A small helical binder for this site has to cover a largely nonpolar surface of aromatic and aliphatic side chains while also accommodating the amides, backbone groups and charges scattered through it. The target is an HNH domain-containing protein from Helicobacter cinaedi, possibly a single domain of it, and the binder is a 63-residue minibinder.

The target sequence is: MEKNQDEINNEIRDAKRRYSSLKSRIKKNGGFEFKEFYEWYKEQEKSCYYCGTTEEVLKELFPKKDEDNQQNTDKTQNVKTHKIESKKPSFTGTLHIDRLNPNLGYEPNNCVFACALCNNAKSDMINAENFKKYFGEKMSEFLTALHNDKITNIH

The starting binder sequence is: MSKEEFKKYVKNLEENIEIAESFGPKEALEYLELLASMAKFVGNEELYKFVEKLIKKEEKKLQ

The two are predicted to dock like this:
């Protein structure tokens, strides 16, 4: 399937954004330069390594707060009360970049995408292999059930 | 594990628990039961007791 130029530009922009947010941790722990990161990035499916949930589903479950996306033309009402909603967790659906072995750097064979729920639950408590093996499917089932309830509004 | 490491891990879990609770007490209970099985897997009695306390709290909401 052939990508058009707009898709390529968006892909590069997305990769640059993800690399920028990772850069300080790469300086601390070692890891890819951007060219190597981009080659790794292009090979990845945008889904959680542990539970398999796609970033698309995660963003539907945990949408970004309304900053100024979708705000186009309402000039009469400039002020919003977004601060009132700050009690909710600041989860986003954006995948994290996690190290399989935390003693190694951010390298192609040591990096995976991970959703925020799996990242928080695994942390340093359970290693990557055991978390995926014993808890990945259960996390998938949980997130799938949440997504089904959200899109139907009935359950 | 150290007291500081446990406190950090519980903070991370609280974010997940708050998310599950935002969908409802049934969803929160399902997630909490998964957390209890993780606590058993690692053999962390303190974590297991913490999670069991929350499970009982959520079960009351469903009665």
């Amino acid at each position: 399937m052939e990508k058009n130029q707009d898709e390529i530009n968006n892909e590069i922009r997305d990769a640059k954004r993800r690399y920028s947010s990772l850069k300080s941790r790469i300086k601390k722990n070692g890891g890819f330069e951007f060219k190597e990161f981009y080659e790794w990035y292009k090979e990845q499916e945008k889904s959680c390594y542990y539970c398999g949930t796609t970033e698309e589903v995660l963003k539907e479950l945990f949408p970004k707060k309304d900053e100024d996306n979708q705000q186009n033309t309402d000039k009469t009402q400039n002020v919003k009360t977004h601060k009132i909603e700050s009690k909710k967790p600041s989860f986003t659906g954006t995948l994290h970049i996690d190290r399989l072995n935390p003693n190694l750097g951010y390298e192609p064979n040591n990096c995976v995408f991970a959703c925020a729920l799996c990242n928080n639950a695994k942390s340093d408590m359970i290693n990557a292999e055991n978390f995926k093996k014993y808890f990945g499917e259960k996390m998938s089932e949980f997130l799938t059930a949440l997504h089904n309830d959200k899109i139907t509004n009935i359950h | 594990m150290s007291k500081e490491e446990f406190k950090k891990y519980v903070k991370n879990l609280e974010e997940n628990i708050e998310i599950a609770e935002s969908f409802g007490p049934k969803e929160a209970l399902e997630y909490l039961e998964l957390l209890a099985s993780m606590a058993k897997f690692v053999g962390n009695e303190e974590l297991y007791k913490f999670v069991e306390k929350l499970i009982k709290k959520e079960e009351k909401k469903l009665q």

Every structure and effect on binding described here comes from computational prediction, so each is a plausible estimate and none has been measured.

The binder initially engages the target mainly through two helices. The first carries Tyr9, Asn16, Ile19 and Phe23, which lie against target residues including Ala121, Leu117, Phe91 and Leu61, respectively. The second, with Glu27, Tyr31, Leu34, Met38 and Phe41, follows the target's helical surface from Leu146 back to Asn130. Each mutant carries one new swap and is compared with the incumbent, the best design up to that point.

With Tyr9Ser, in the binder's first helix, predicted affinity falls. The tyrosine hydrogen-bonds to the backbone of target Ala121 and rests against Ala121, Ser123 and Met125. Serine bonds to Ser123 instead and still touches Met125, but it loses Ala121, while binder Met1 parts from Met125. A short hydroxyl side chain apparently cannot replace the reach and surface of the phenol.

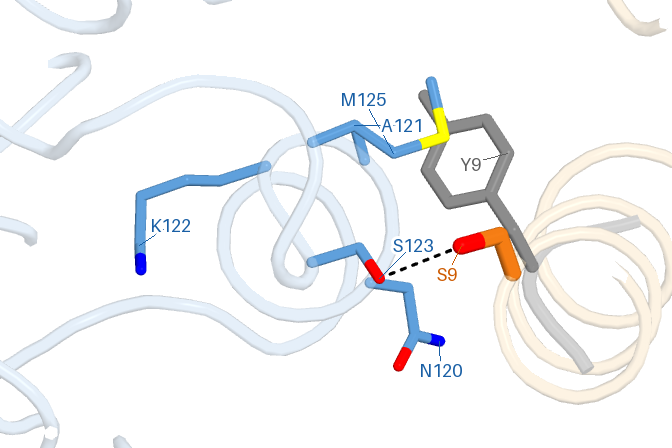
Tyr9Ser is shown with target Ala121, Ser123 and Met125, with the old side chain in gray, the new one in orange and target residues in blue. Dashes in these pictures mark polar contacts in a single prediction; the text counts only contacts that most of the models share.

Met1Tyr, at the binder's amino terminus, ranks worse. Either side chain lies against target Met125, but in the mutant binder Val42 no longer does. The rigid ring may disturb the packing around that methionine, which a flexible chain can accommodate.

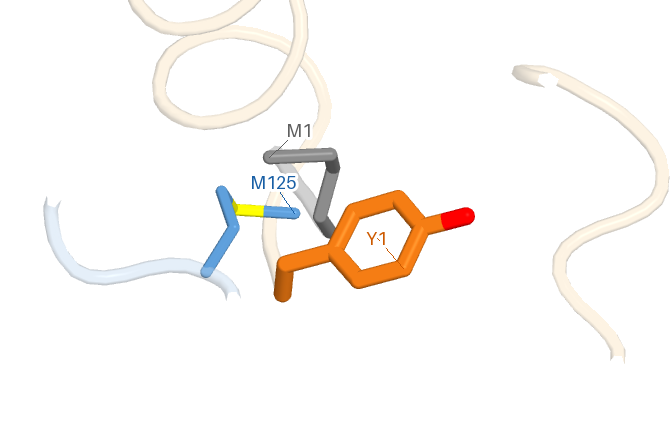
Met1Tyr is shown beside target Met125.

Leu35Arg, in the second helix, makes the modelled interaction much stronger. Leucine has no consistent contact with the target, whereas arginine reaches Ala121, and binder Met38 gains a contact with target Met139. Meanwhile binder Asn12 leaves target Asn120, and binder Asn16 loses its hydrogen bond to the Leu117 backbone. The longer side chain may help seat the helix, although these mixed changes do not fully explain so large a gain. This mutant becomes the incumbent.

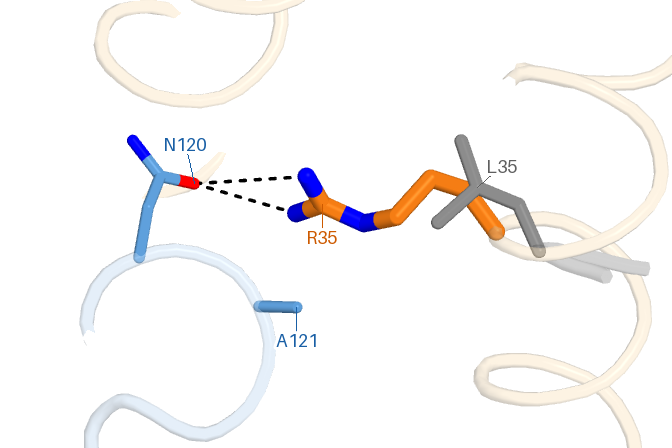
Leu35Arg is shown with target Asn120 and Ala121.

On this background, Tyr9Ile is predicted to be strongly deleterious. Isoleucine keeps only the contact with target Met125, giving up Ser123 and both the packing and the hydrogen bond at Ala121. Binder Met1 again loses Met125. Nonpolar bulk alone seems a poor match for a patch that offers backbone polarity.

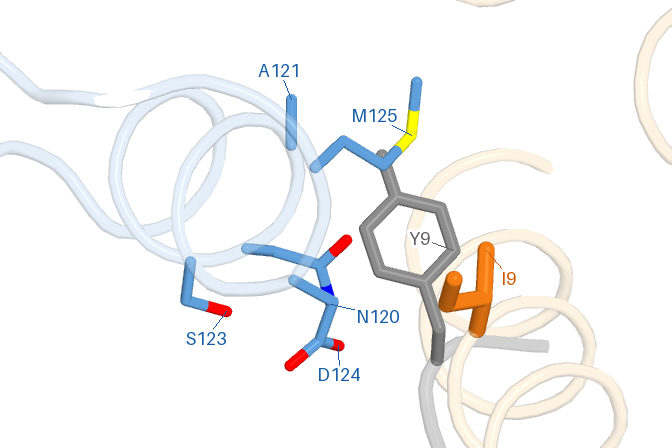
Tyr9Ile is shown near target Ala121, Ser123 and Met125.

Leu34Ile leaves predicted affinity about where it was. This second-helix residue stays against target Lys138 and exchanges Met139 for Phe142. The two isomers offer similar hydrocarbon surface, so trading one nonpolar neighbour for another plausibly costs little. The incumbent keeps its leucine.

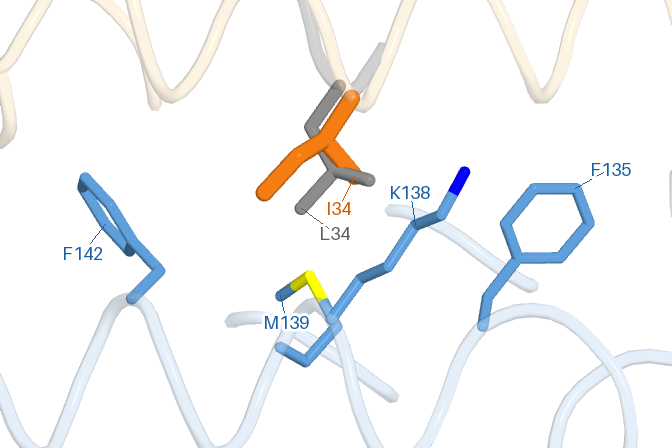
Leu34Ile is shown with target Lys138, Met139 and Phe142.

Phe41Tyr, further along the same helix, is predicted to be neutral. The ring remains against target Tyr134 and Phe135, picks up Ile126, and now hydrogen-bonds to Asn130, which it previously only touched. The bond may merely repay the cost of taking the hydroxyl out of water, and the swap is not kept.

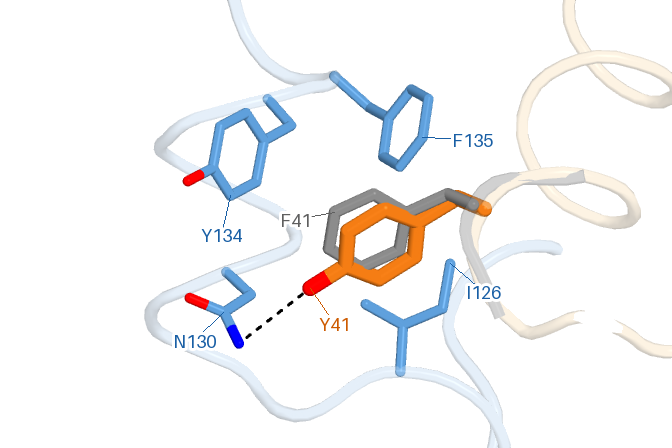
Phe41Tyr is shown among target Ile126, Asn130, Tyr134 and Phe135.

With Tyr9Phe, the modelled interface deteriorates sharply. Only the hydroxyl is removed, yet the ring loses all its stable contacts with target Ala121, Ser123 and Met125, and binder Asn16 comes away from target Leu117. This suggests that the hydrogen bond to the Ala121 backbone holds the ring in place. Serine, isoleucine and phenylalanine all lack that bond, and all rank below tyrosine.

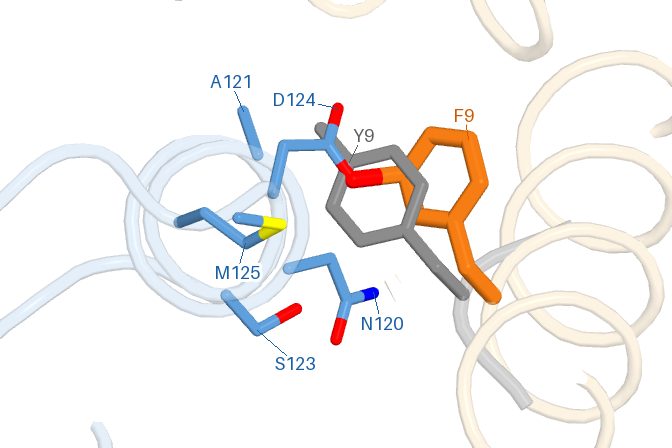
Tyr9Phe is shown with target Ala121, Ser123 and Met125.

Leu34Phe makes the modelled interaction weaker. Phenylalanine retains target Lys138 and Met139 and adds Phe135, but binder Tyr9 loses its packing against Ala121, and binder Met38 loses Met139. Since isoleucine is tolerated here, the likely difficulty is size, with the ring gaining a local contact at the expense of the fit elsewhere.

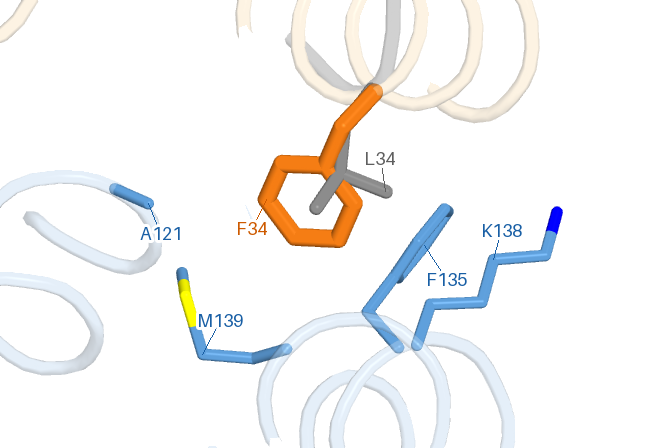
Leu34Phe is shown with target Ala121, Phe135, Lys138 and Met139.

Glu5Ala ranks about level with the incumbent. Neither side chain at this early position in the first helix makes a lasting contact with the target, so removing the charge presumably has little bearing on the interface. The glutamate stays.

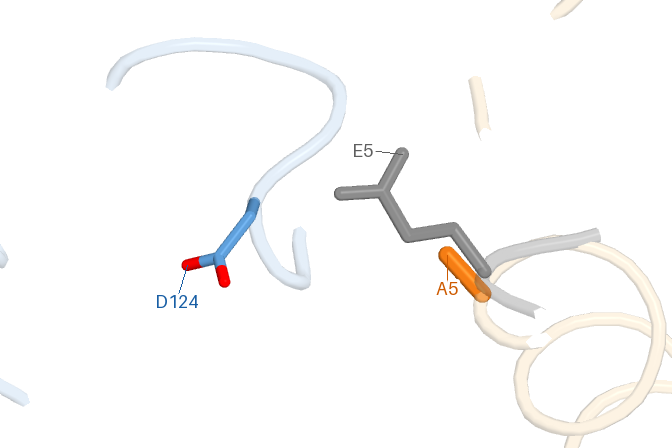
Glu5Ala is shown with target Asp124.

For Glu15Ile, also in the first helix, predicted affinity is essentially unchanged. The glutamate, which bonds to target Asn120 in the starting design, lies against Lys88 in the incumbent. Isoleucine touches the adjacent Pro89 instead. A charged and a nonpolar residue seem to serve equally well here, and the swap is set aside.

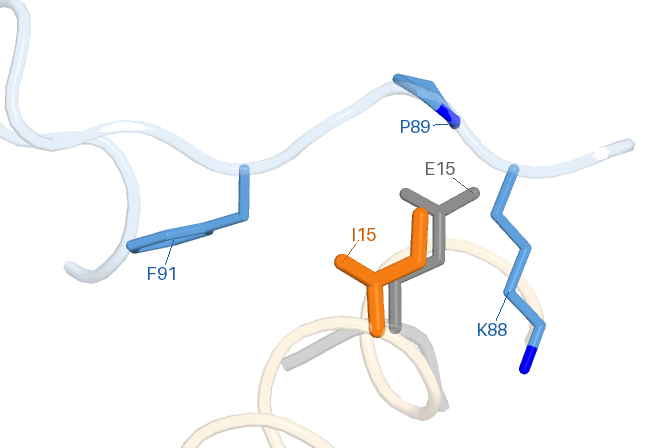
Glu15Ile is shown near target Lys88, Pro89 and Phe91.

Val42Ala, late in the second helix, has no clear effect on the modelled interaction. Alanine holds on to target Met125 but no longer reaches Ile126, which binder Phe41 now touches. Binder Met1 loses Met125, and binder Asn16 loses its hydrogen bond to target Asn120. The neighbouring ring may make up for some of these losses, but with no net gain, valine remains.

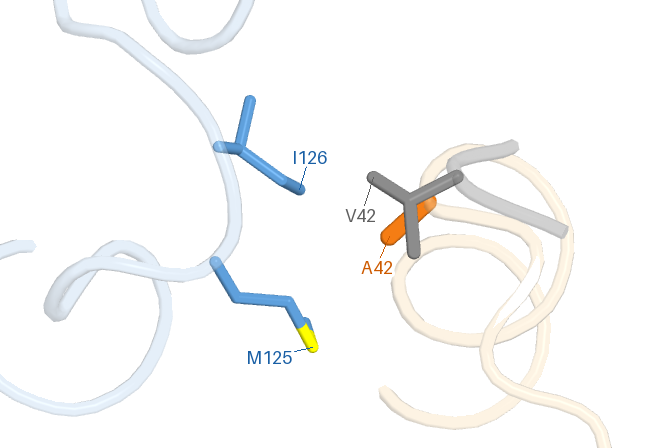
Val42Ala is shown against target Met125 and Ile126.

With Glu27Phe, near the start of the second helix, predicted affinity rises. The glutamate touches target Leu146 but sits close to the like charge of Asp149. Phenylalanine keeps Leu146 and also lies against Phe142, Ala145 and Asp149. Relief of repulsion and better coverage of a mostly nonpolar helix face probably both contribute, though this swap cannot separate them. The mutant, which also carries Arg35, becomes the incumbent.

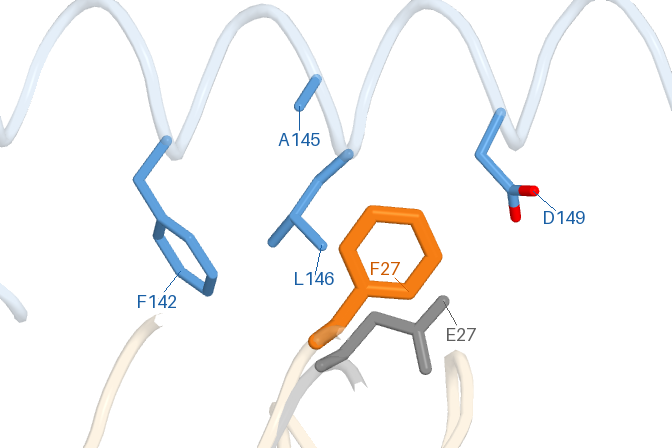
Glu27Phe is shown with target Phe142, Ala145, Leu146 and Asp149.

Phe41Tyr, now made alongside Phe27, is again predicted to be neutral. As before, the tyrosine bonds to target Asn130, adds Ile126 and preserves the packing against Tyr134 and Phe135. The extra hydrogen bond brings no evident advantage in either background, and phenylalanine is retained.

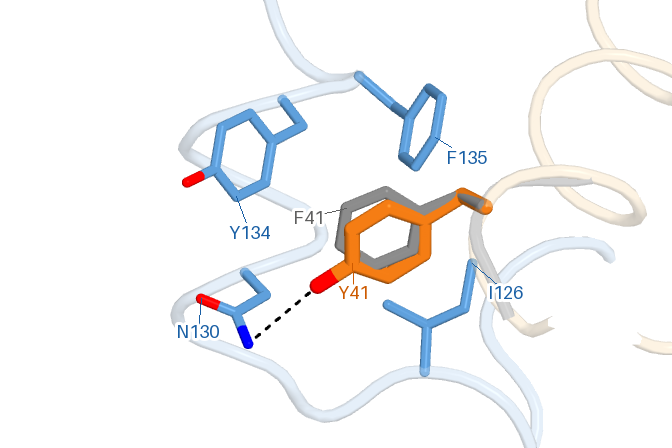
Phe41Tyr is shown with target Ile126, Asn130, Tyr134 and Phe135.

Phe23Tyr, toward the end of the first helix, ranks neither better nor worse. Both rings lie against target Leu61 and Leu146. Tyrosine adds a hydrogen bond to the Leu61 backbone but gives up Phe62, so the polar gain and the aromatic loss may roughly cancel. The incumbent is unchanged.

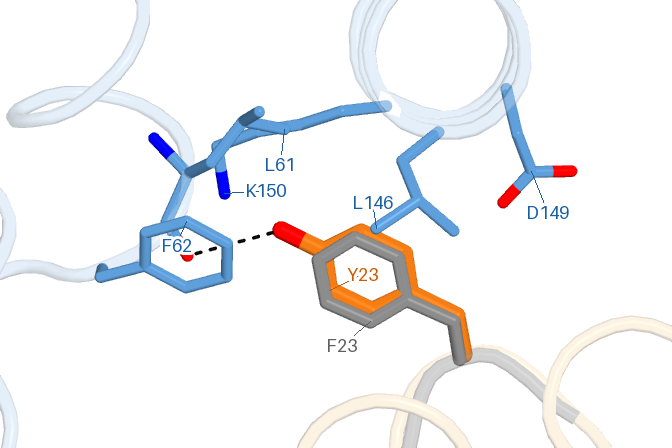
Phe23Tyr is shown with target Leu61, Phe62 and Leu146.

With Glu30Trp, in the second helix, the modelled interface holds steady. The glutamate touches only target Phe142, whereas the indole extends over Glu141 and Ala145 as well. Elsewhere, binder Lys11 comes close to target Lys88. That pairing of like charges could offset the new packing, or position 30 may simply contribute little. The swap is not carried forward.

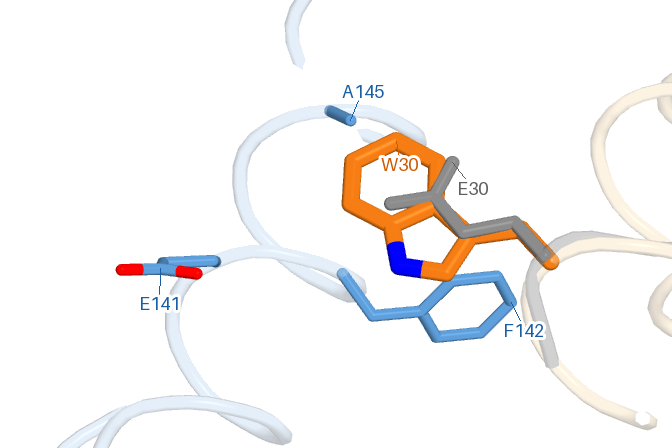
Glu30Trp is shown with target Glu141, Phe142 and Ala145.

Phe41Trp produces no appreciable change in predicted affinity. The larger ring meets the same target residues, Asn130, Tyr134 and Phe135, while binder Asn12 regains its contact with target Asn120. This position appears to accept all three aromatic residues without preference, and phenylalanine stays.

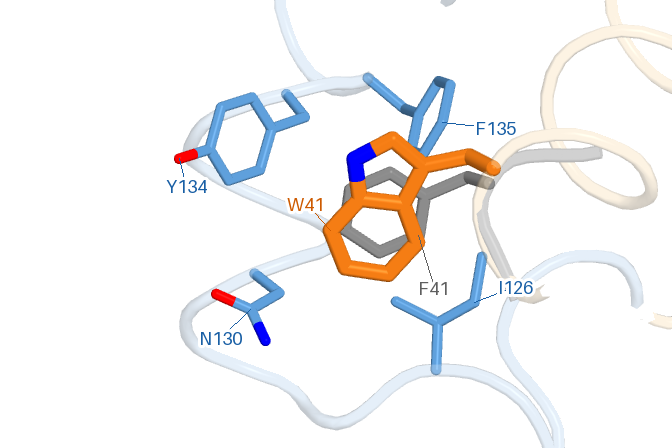
Phe41Trp is shown among target Ile126, Asn130, Tyr134 and Phe135.

Glu30Asp is predicted to be neutral and is not adopted. The shorter acid loses target Phe142 and finds no other regular partner. Since neither extending nor removing the contacts at position 30 shifts the ranking, this residue probably bears little of the interaction.

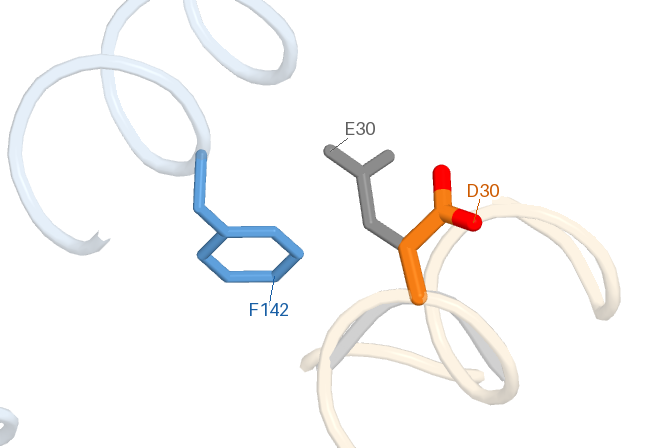
Glu30Asp is shown beside target Phe142.

The best design overall is therefore Glu27Phe + Leu35Arg, which ranks far better than the starting binder and has a confidently predicted interface.

Its sequence is: MSKEEFKKYVKNLEENIEIAESFGPKFALEYLELRASMAKFVGNEELYKFVEKLIKKEEKKLQ

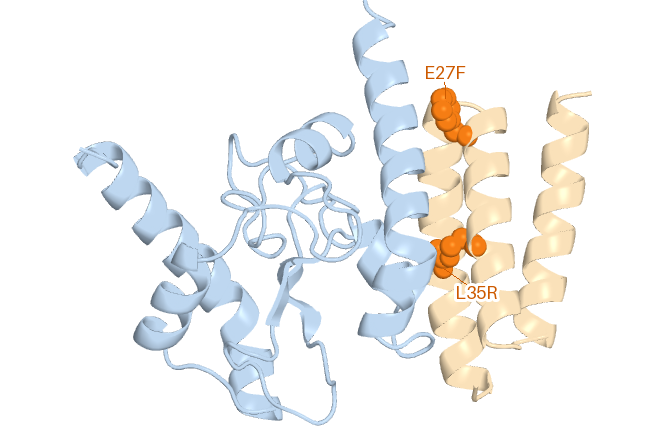
The whole final complex is shown with the target in pale blue, the binder in pale orange and the side chains altered by Glu27Phe + Leu35Arg as orange spheres.

The predictions favor a binder that combines broad nonpolar packing with particular side chains around target Ala121. Binder position 9 calls for tyrosine, apparently because its hydroxyl reaches the Ala121 backbone while its ring covers Ser123 and Met125. At position 35, arginine, which reaches Ala121, is much preferred to leucine. At position 27, phenylalanine across the target's Phe142, Ala145 and Leu146 is preferred to an acid beside Asp149.

The rest of the modelled interface rests mainly on binder Ile19 and an aromatic residue at 23, facing target Phe91, Phe62 and Leu61, and on Tyr31, Met38, a leucine-sized residue at 34 and an aromatic one at 41, which cover the surface around target Phe135 and Met139. Of these, positions 19, 31 and 38 are not varied, so their importance is inferred from contacts alone. Positions 5, 15, 30 and 42 tolerate the swaps examined, and added hydrogen bonds at 23 and 41 bring no predicted gain. The models argue against replacing Tyr9, placing phenylalanine at 34 or tyrosine at 1, and leaving a negative charge next to target Asp149.